Nanobody edits against a Kineococcus MmyB-like regulator

The surface this nanobody covers is made mostly of loops and adjoining helices, with hydrophobic side chains and prolines lying among polar and charged groups. It belongs to an MmyB-like transcription regulator ligand binding domain-containing protein from Kineococcus.

Target sequence: MSDPLEDLARALHEVPAVVHDAYLDVLASNDLARRLTAAFEPGTNIARFTFLNPVVPRSTTTWDQVARTIAGALRAASPARLDDPAFRALVGELAAHSDDFNRAWAAAESQPPTAGFQMDHPVVGPLHLTWVELVVPDSRSGRVLTVWRPDDATTAQRLHALRTARPFP

Starting nanobody: QVQLAESGGGLVQPGGSLRLSCSASGGKNVINIQGWYRQAPGKQRELVASIIIRPPGYTNYADSVKGRFTISRDNVEKRVYLEMNNLKPEDTAVYYCNAISRIFGYWGQGTQVTVSS

A model of the two together, with the target as the first chain:
Amino acid sequence: MSDPLEDLARALHEVPAVVHDAYLDVLASNDLARRLTAAFEPGTNIARFTFLNPVVPRSTTTWDQVARTIAGALRAASPARLDDPAFRALVGELAAHSDDFNRAWAAAESQPPTAGFQMDHPVVGPLHLTWVELVVPDSRSGRVLTVWRPDDATTAQRLHALRTARPFP
Amino acid sequence: QVQLAESGGGLVQPGGSLRLSCSASGGKNVINIQGWYRQAPGKQRELVASIIIRPPGYTNYADSVKGRFTISRDNVEKRVYLEMNNLKPEDTAVYYCNAISRIFGYWGQGTQVTVSS
Repeated sequence: MSDPLEDLARALHEVPAVVHDAYLDVLASNDLARRLTAAFEPGTNIARFTFLNPVVPRSTTTWDQVARTIAGALRAASPARLDDPAFRALVGELAAHSDDFNRAWAAAESQPPTAGFQMDHPVVGPLHLTWVELVVPDSRSGRVLTVWRPDDATTAQRLHALRTARPFP
Repeated sequence: QVQLAESGGGLVQPGGSLRLSCSASGGKNVINIQGWYRQAPGKQRELVASIIIRPPGYTNYADSVKGRFTISRDNVEKRVYLEMNNLKPEDTAVYYCNAISRIFGYWGQGTQVTVSS
């Protein structure tokens, strides 16, 4: 039986779409999301990708905001997950191996469900995106559908070009 | 432009072992992560294992393969390996080699692994 939320993410074609849980494990993503960044491949943990890969900060022009958004998402999930050994292990690993994570965690407050991001994509050039968090009413897994809305027509055109470039394997 | 090629797939009985290998060619992109993903019929591609190239060489494994699979890299030959032990029918999939430069991924064409009696 297919997961309807994962099916929905894969059916969205015009914007990058990612389903992740409260731990930021990617459960599903559409083709455009995977073309945008390797961070959105299913099975990837977005926080581990971001903070344990030393070149990731150099790939965005809004690093401080990205770092605070990701650490803030984990910090916002912590009250409901304090007794979960997997959650503690994840945060402990990030804290032990990433000074960037520790700074972002210390500076993080609850983040709004939307945030602006800028990146220089190697195939299609500069993108100006706002991620929008859509909360799933089913609280079983804490799953969230996140979409990345283009902020202007140029970005929308570049996302379309990315979507229609060469076939994705 | 990084190009990747996988080898070492095939048919194996449950409980058997396989070693996948991946070579890189072309391009001058700095590779910071290499790994293996897999895609079973009707499912989305998922991470199996990854390794950050720079010391200390952090590895990451999907829970379903921890203790059975080992990723390693030969930095001189620029090859990544996946040692797969105690294989189960659930491991049947096309396995893709992956290389990441900054936050962008490059993919091989895939190699079939089939675990069946």

All structures and outcomes here are computed, and none has been confirmed by experiment. Numbering runs sequentially along each chain, with no antibody scheme. Target residues are labelled as such, and all others are the binder's. Each trial edits the incumbent, the best design so far, and is compared with it.

1. I33->L/I103->Y. In CDR1, I33 rests against target N53. In CDR3, I103 contacts target F49 and V56, while its backbone hydrogen bonds to target T37 and A38. The pair ranks far worse than the starting design, and the binder cannot be placed reliably. A bulky tyrosine might disturb those backbone bonds, but the two edits cannot be judged separately.

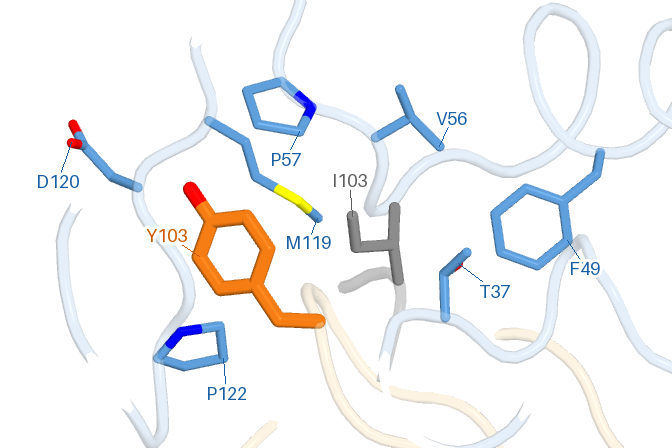
I103->Y near target T37, F49 and V56, with the old side chain gray, the new one orange and target residues blue. Here and below, any dashes link polar atoms that lie close in one sampled model; the text goes by what most predictions agree on, which may be fewer bonds.

2. Y58->I. This CDR2 tyrosine lies against target H97. The edit comes out ahead in the prediction and is kept. Isoleucine retains that contact and adds target L52, while I33 reaches target F49. A compact aliphatic side chain probably fits better beside the leucine.

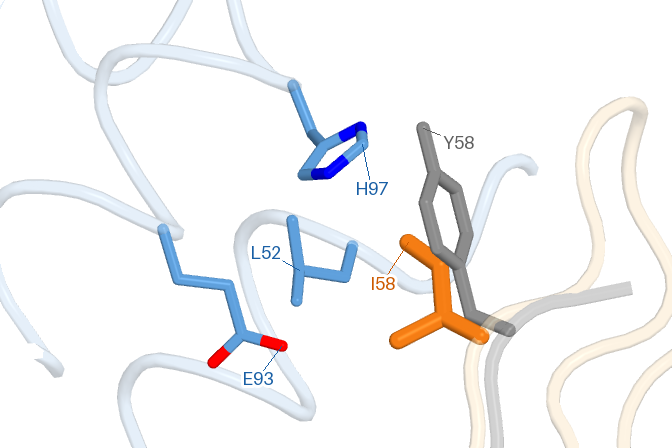
Y58->I beside target L52, E93 and H97.

3. F104->L. The CDR3 phenylalanine covers target M119, H121 and P122. This edit is computed to be unfavorable. Leucine holds only target P122, and in CDR2, R54 loses a hydrogen bond to the backbone of target H97. In this setting, the smaller side chain seems to give up packing without enough in return.

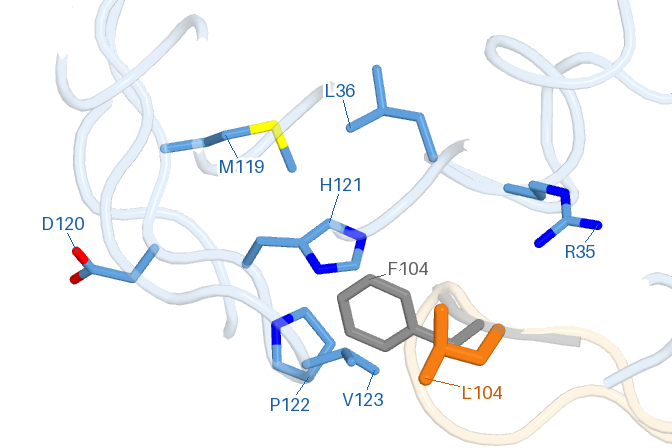
F104->L with target M119, H121 and P122.

4. I52->K/R102->Y. I52 in CDR2 meets target L52, and the backbone of R102 in CDR3 hydrogen bonds to target N53. The design ranks worse. The binder shifts, K52 only grazes target L52, and I33 loses its packing, although Y102 keeps the backbone bond and adds target V56 and P57. Putting a charge into a hydrophobic contact is a plausible cost, though it is not isolated here.

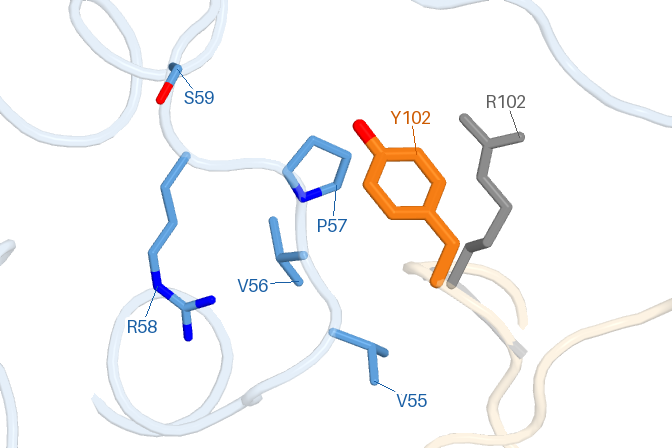
R102->Y alongside target V55, V56 and P57.

5. P55->K. This CDR2 proline has no consistent contact with the target. The edit is predicted to be beneficial and joins the incumbent. Lysine finds no lasting partner either. Elsewhere, N32 gains target P54, while I103 loses target V56 and F104 loses target M119. The contacts do not explain the gain, which might come from altered loop flexibility or charge.

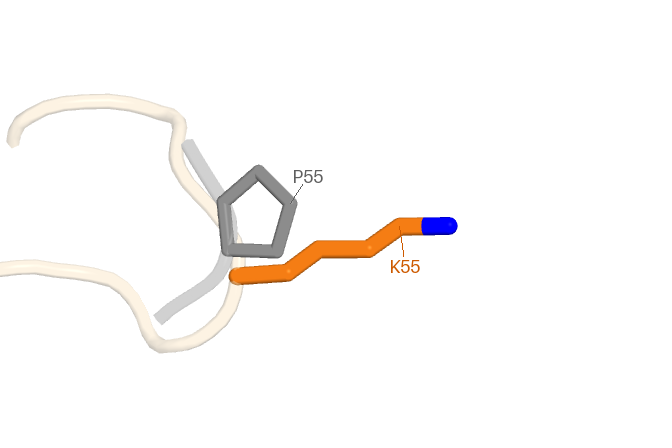
P55->K, with no target residue near enough to draw.

6. I53->W. The CDR2 isoleucine only brushes target P54. Tryptophan comes out behind in the prediction. It makes no more of that contact, though R54 now leans on target L52. The large ring probably finds nowhere to bury itself.

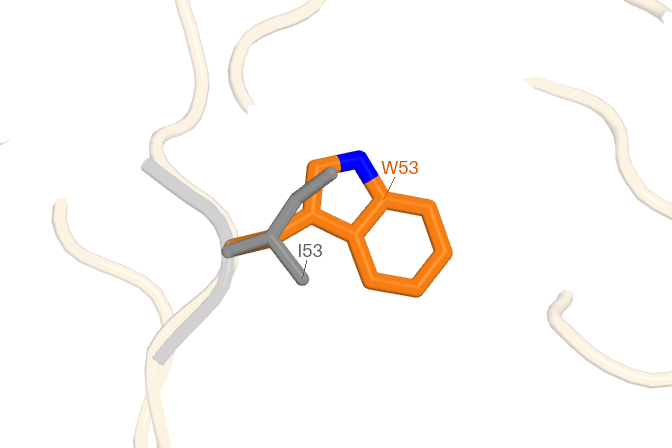
I53->W, with no target residue in drawing range.

7. G105->R. This CDR3 glycine is at the edge of contact with target A38. The result ranks worse. Yet arginine lies against target A38 and E41, and hydrogen bonds to target T44 and the backbone of target A38. Meanwhile, framework Y37 loses its bond to target T44, and Q44 its bond to the backbone of target L27, so the new interactions may come at the expense of existing ones.

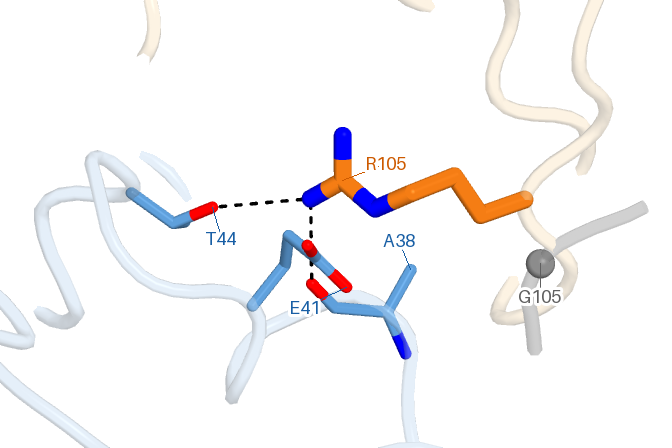
G105->R among target A38, E41 and T44.

8. F104->L/G105->R. In the incumbent, F104 touches target H121, P122 and V123, and G105 skims target A38. Together the edits are computed to be favorable, and both are carried forward, although each fell behind alone. R105 makes the same contacts as in trial 7, L104 holds target P122 and V123, and Y106 gains target P169. The smaller leucine may let CDR3 settle around the arginine, which would explain why these neighbours depend on each other.

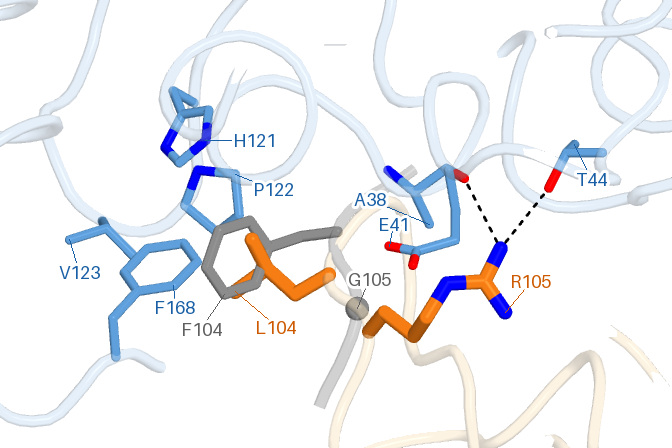
F104->L/G105->R with target A38, E41, T44, P122 and V123.

9. N32->R. The CDR1 asparagine sits against target V55. This edit is predicted to be deleterious. Arginine contacts target P54 instead and forms no salt bridge, so its length and charge appear to go unrewarded.

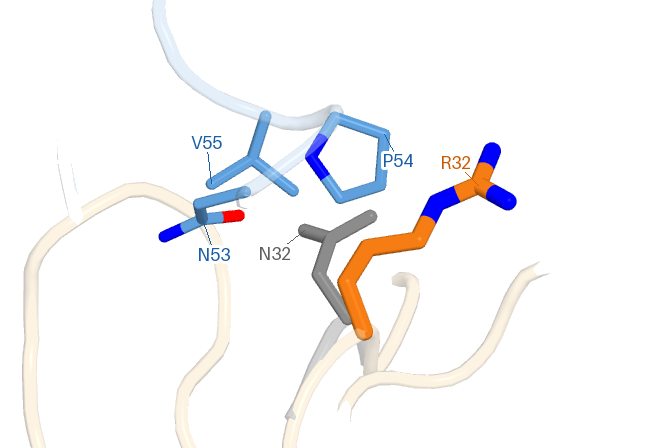
N32->R next to target N53, P54 and V55.

10. I58->D/R102->Y. I58 spans target L52 and H97, while R102 now rests on target V55. The pair comes out far behind in the prediction, with no dependable binding arrangement. Aspartate is costly to strip of water, making it a likely poor match for the leucine. However, R102->Y was also in the losing trial 4 and may share the blame.

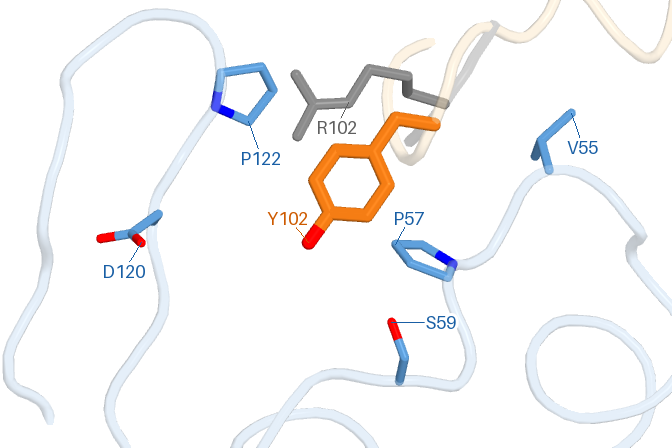
R102->Y near target V55, P57 and P122.

11. R54->V/L104->F. R54 hydrogen bonds to the backbone of target L52 and H97, and L104 contacts target P122 and V123. This design ranks far worse, and its position on the target is uncertain. Valine cannot make those side-chain bonds, and phenylalanine recreates the F104 and R105 pairing of trial 7. Both could contribute.

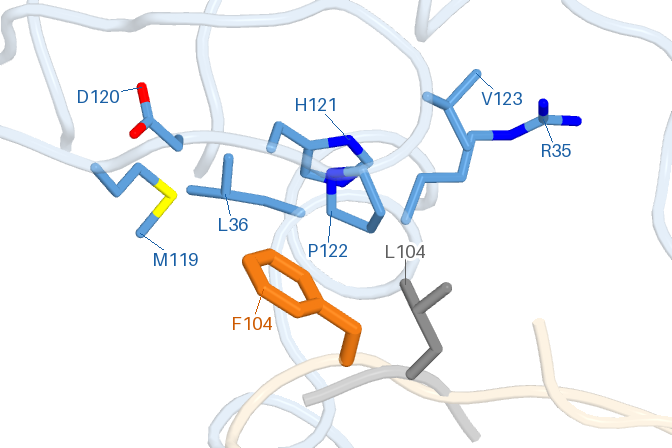
L104->F beside target H121, P122 and V123.

12. N32->A/I58->F. N32 touches target V55, and I58 touches target L52 and H97. The combination is predicted to be neutral, so the incumbent stays. A32 moves to target P54, and F58 keeps both partners while adding target E93. R45 gains a salt bridge to target E41, but N60 parts from target R48 and I103 from target F49. Gains and losses may roughly cancel.

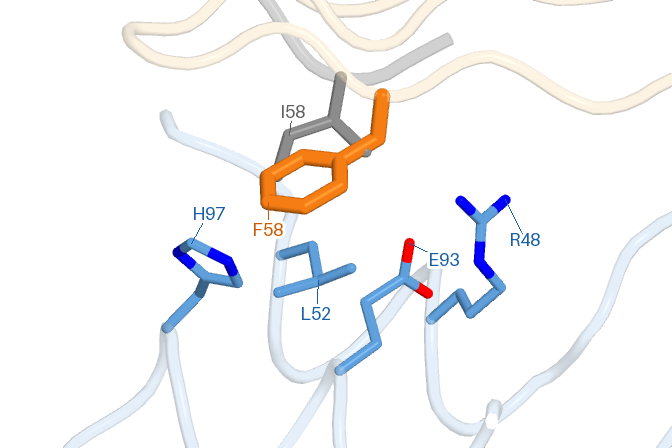
I58->F with target R48, L52, E93 and H97.

13. Y106->Q. This CDR3 tyrosine lies on target P169. The edit is computed to be strongly unfavorable. Glutamine keeps no stable contact with the target. Aromatic rings stack well on proline, and a flexible amide probably cannot replace that broad face.

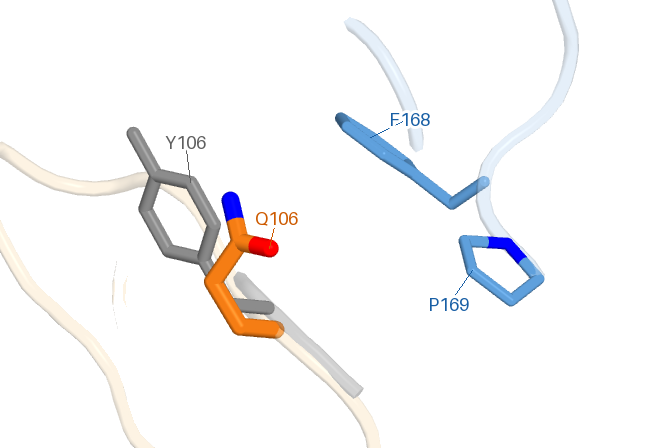
Y106->Q near target F168 and P169.

14. R102->K. The arginine contacts target V55. Lysine ranks about the same and is not adopted. It touches the same valine, which suggests that either long, positively charged side chain will serve.

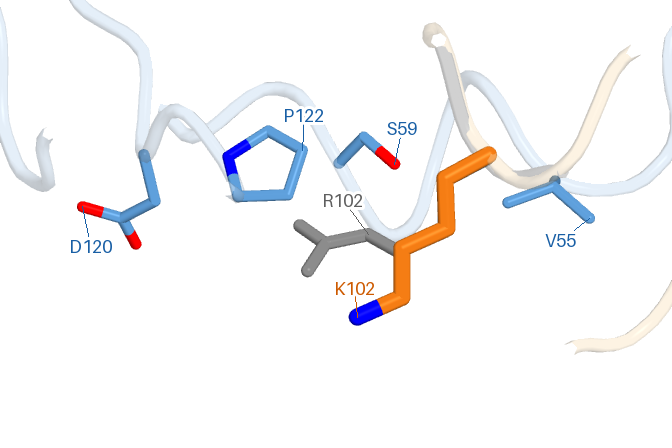
R102->K with target V55, S59, D120 and P122.

15. I33->E/I103->A. I33 contacts target F49 and N53. I103 fits against target T37, F49 and P122 and shares a backbone hydrogen bond with target A38. The pair comes out ahead in the prediction and becomes the incumbent. E33 hydrogen bonds to target N53, while A103 sheds the packing but keeps the backbone bond. R45 gains a salt bridge to target E41 and I52 reaches target N53, though I100 leaves target F49. Better polar pairing may outweigh the lost hydrophobic contact, but neither edit can be credited alone.

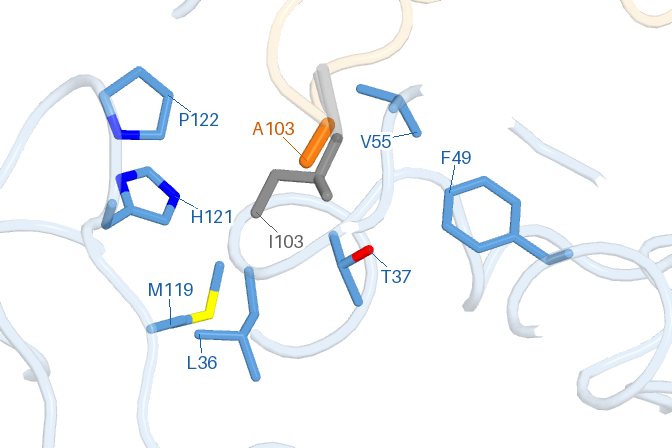
I103->A amid target T37, F49 and P122.

16. R54->K/Y106->W. R54 bonds to the backbone of target L52 and H97 and touches target P54, while Y106 covers target P169. The prediction is essentially unchanged, and the incumbent stands. K54 retains only target P54, and W106 stays on target P169, consistent with a preference for a ring there. Either the arginine's bonds are dispensable or tryptophan makes up for them.

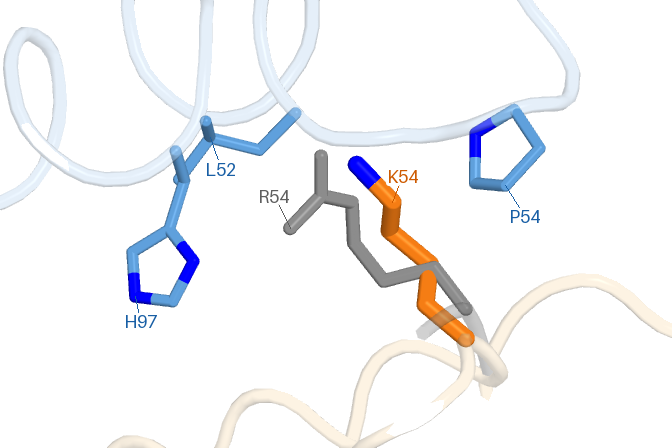
R54->K beside target L52, P54 and H97.

17. I53->T. I53 still makes only glancing contact with target P54. The edit is predicted to be deleterious. Threonine is just as marginal, but target N53 loses both its hydrogen bond with E33 and its contact with I52. Since tryptophan also fell behind here, isoleucine may help shape CDR2 and position its neighbours.

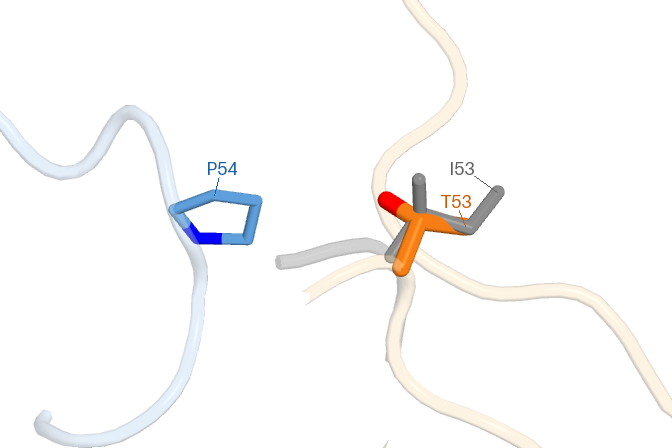
I53->T near target P54.

18. T59->D/L104->I. T59 in CDR2 scarcely reaches target E93, and L104 now rests on target P122 and F168. The design ranks worse. D59 has no regular partner, I104 adds target P169, and R54 loses its bonds to the target backbone, although K55 picks one up at target H97. Repulsion between D59 and target E93 could displace CDR2, but an effect of I104 cannot be excluded.

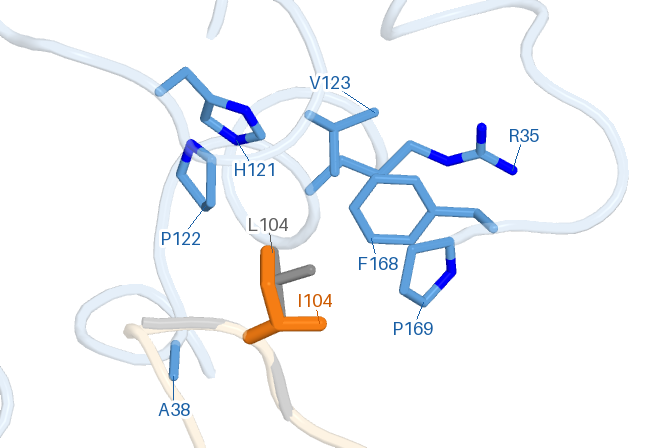
L104->I with target P122, F168 and P169.

The best design overall comes from trial 15 and carries I33->E/P55->K/Y58->I/I103->A/F104->L/G105->R. It ranks far better than the start, and its interface is predicted with confidence.

Final nanobody: QVQLAESGGGLVQPGGSLRLSCSASGGKNVINEQGWYRQAPGKQRELVASIIIRKPGITNYADSVKGRFTISRDNVEKRVYLEMNNLKPEDTAVYYCNAISRALRYWGQGTQVTVSS

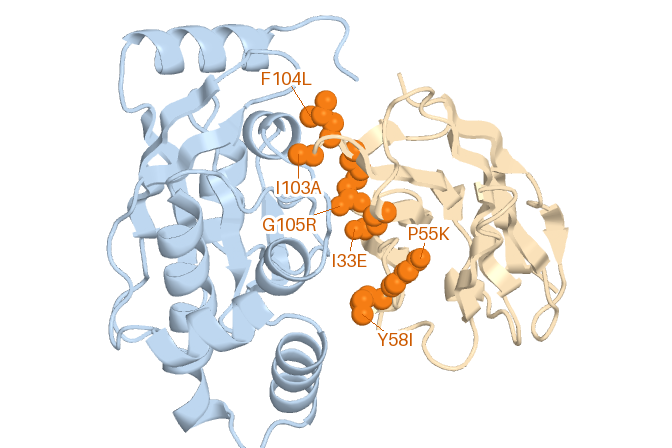
The final complex, with the target pale blue, the binder pale orange and side chains that differ from the start as orange spheres.

In CDR3, the predictions favor an aromatic residue at 106 against target P169, the clearest lesson from any single edit. They favor R105, reaching target A38, E41 and T44, when it is paired with leucine at 104 on target P122. Position 103 supplies a backbone bond to target A38 and can be as small as alanine, at least alongside E33, which bonds to target N53. Arginine or lysine suits 102. The unedited framework also carries part of the modelled interface, with Y37, R45 and W107 gathered around target E41.

In CDR2, the favored designs put hydrophobic side chains at 52 and 58 against target L52, keep isoleucine at 53 and a long basic residue at 54, and have lysine in place of proline at 55. The predictions argue against glutamine at 106, arginine at 32, tryptophan or threonine at 53, and F104 next to R105. With less certainty, because the edits came in pairs, they also discourage lysine at 52, valine at 54, aspartate at 58 or 59, and tyrosine at 102 or 103.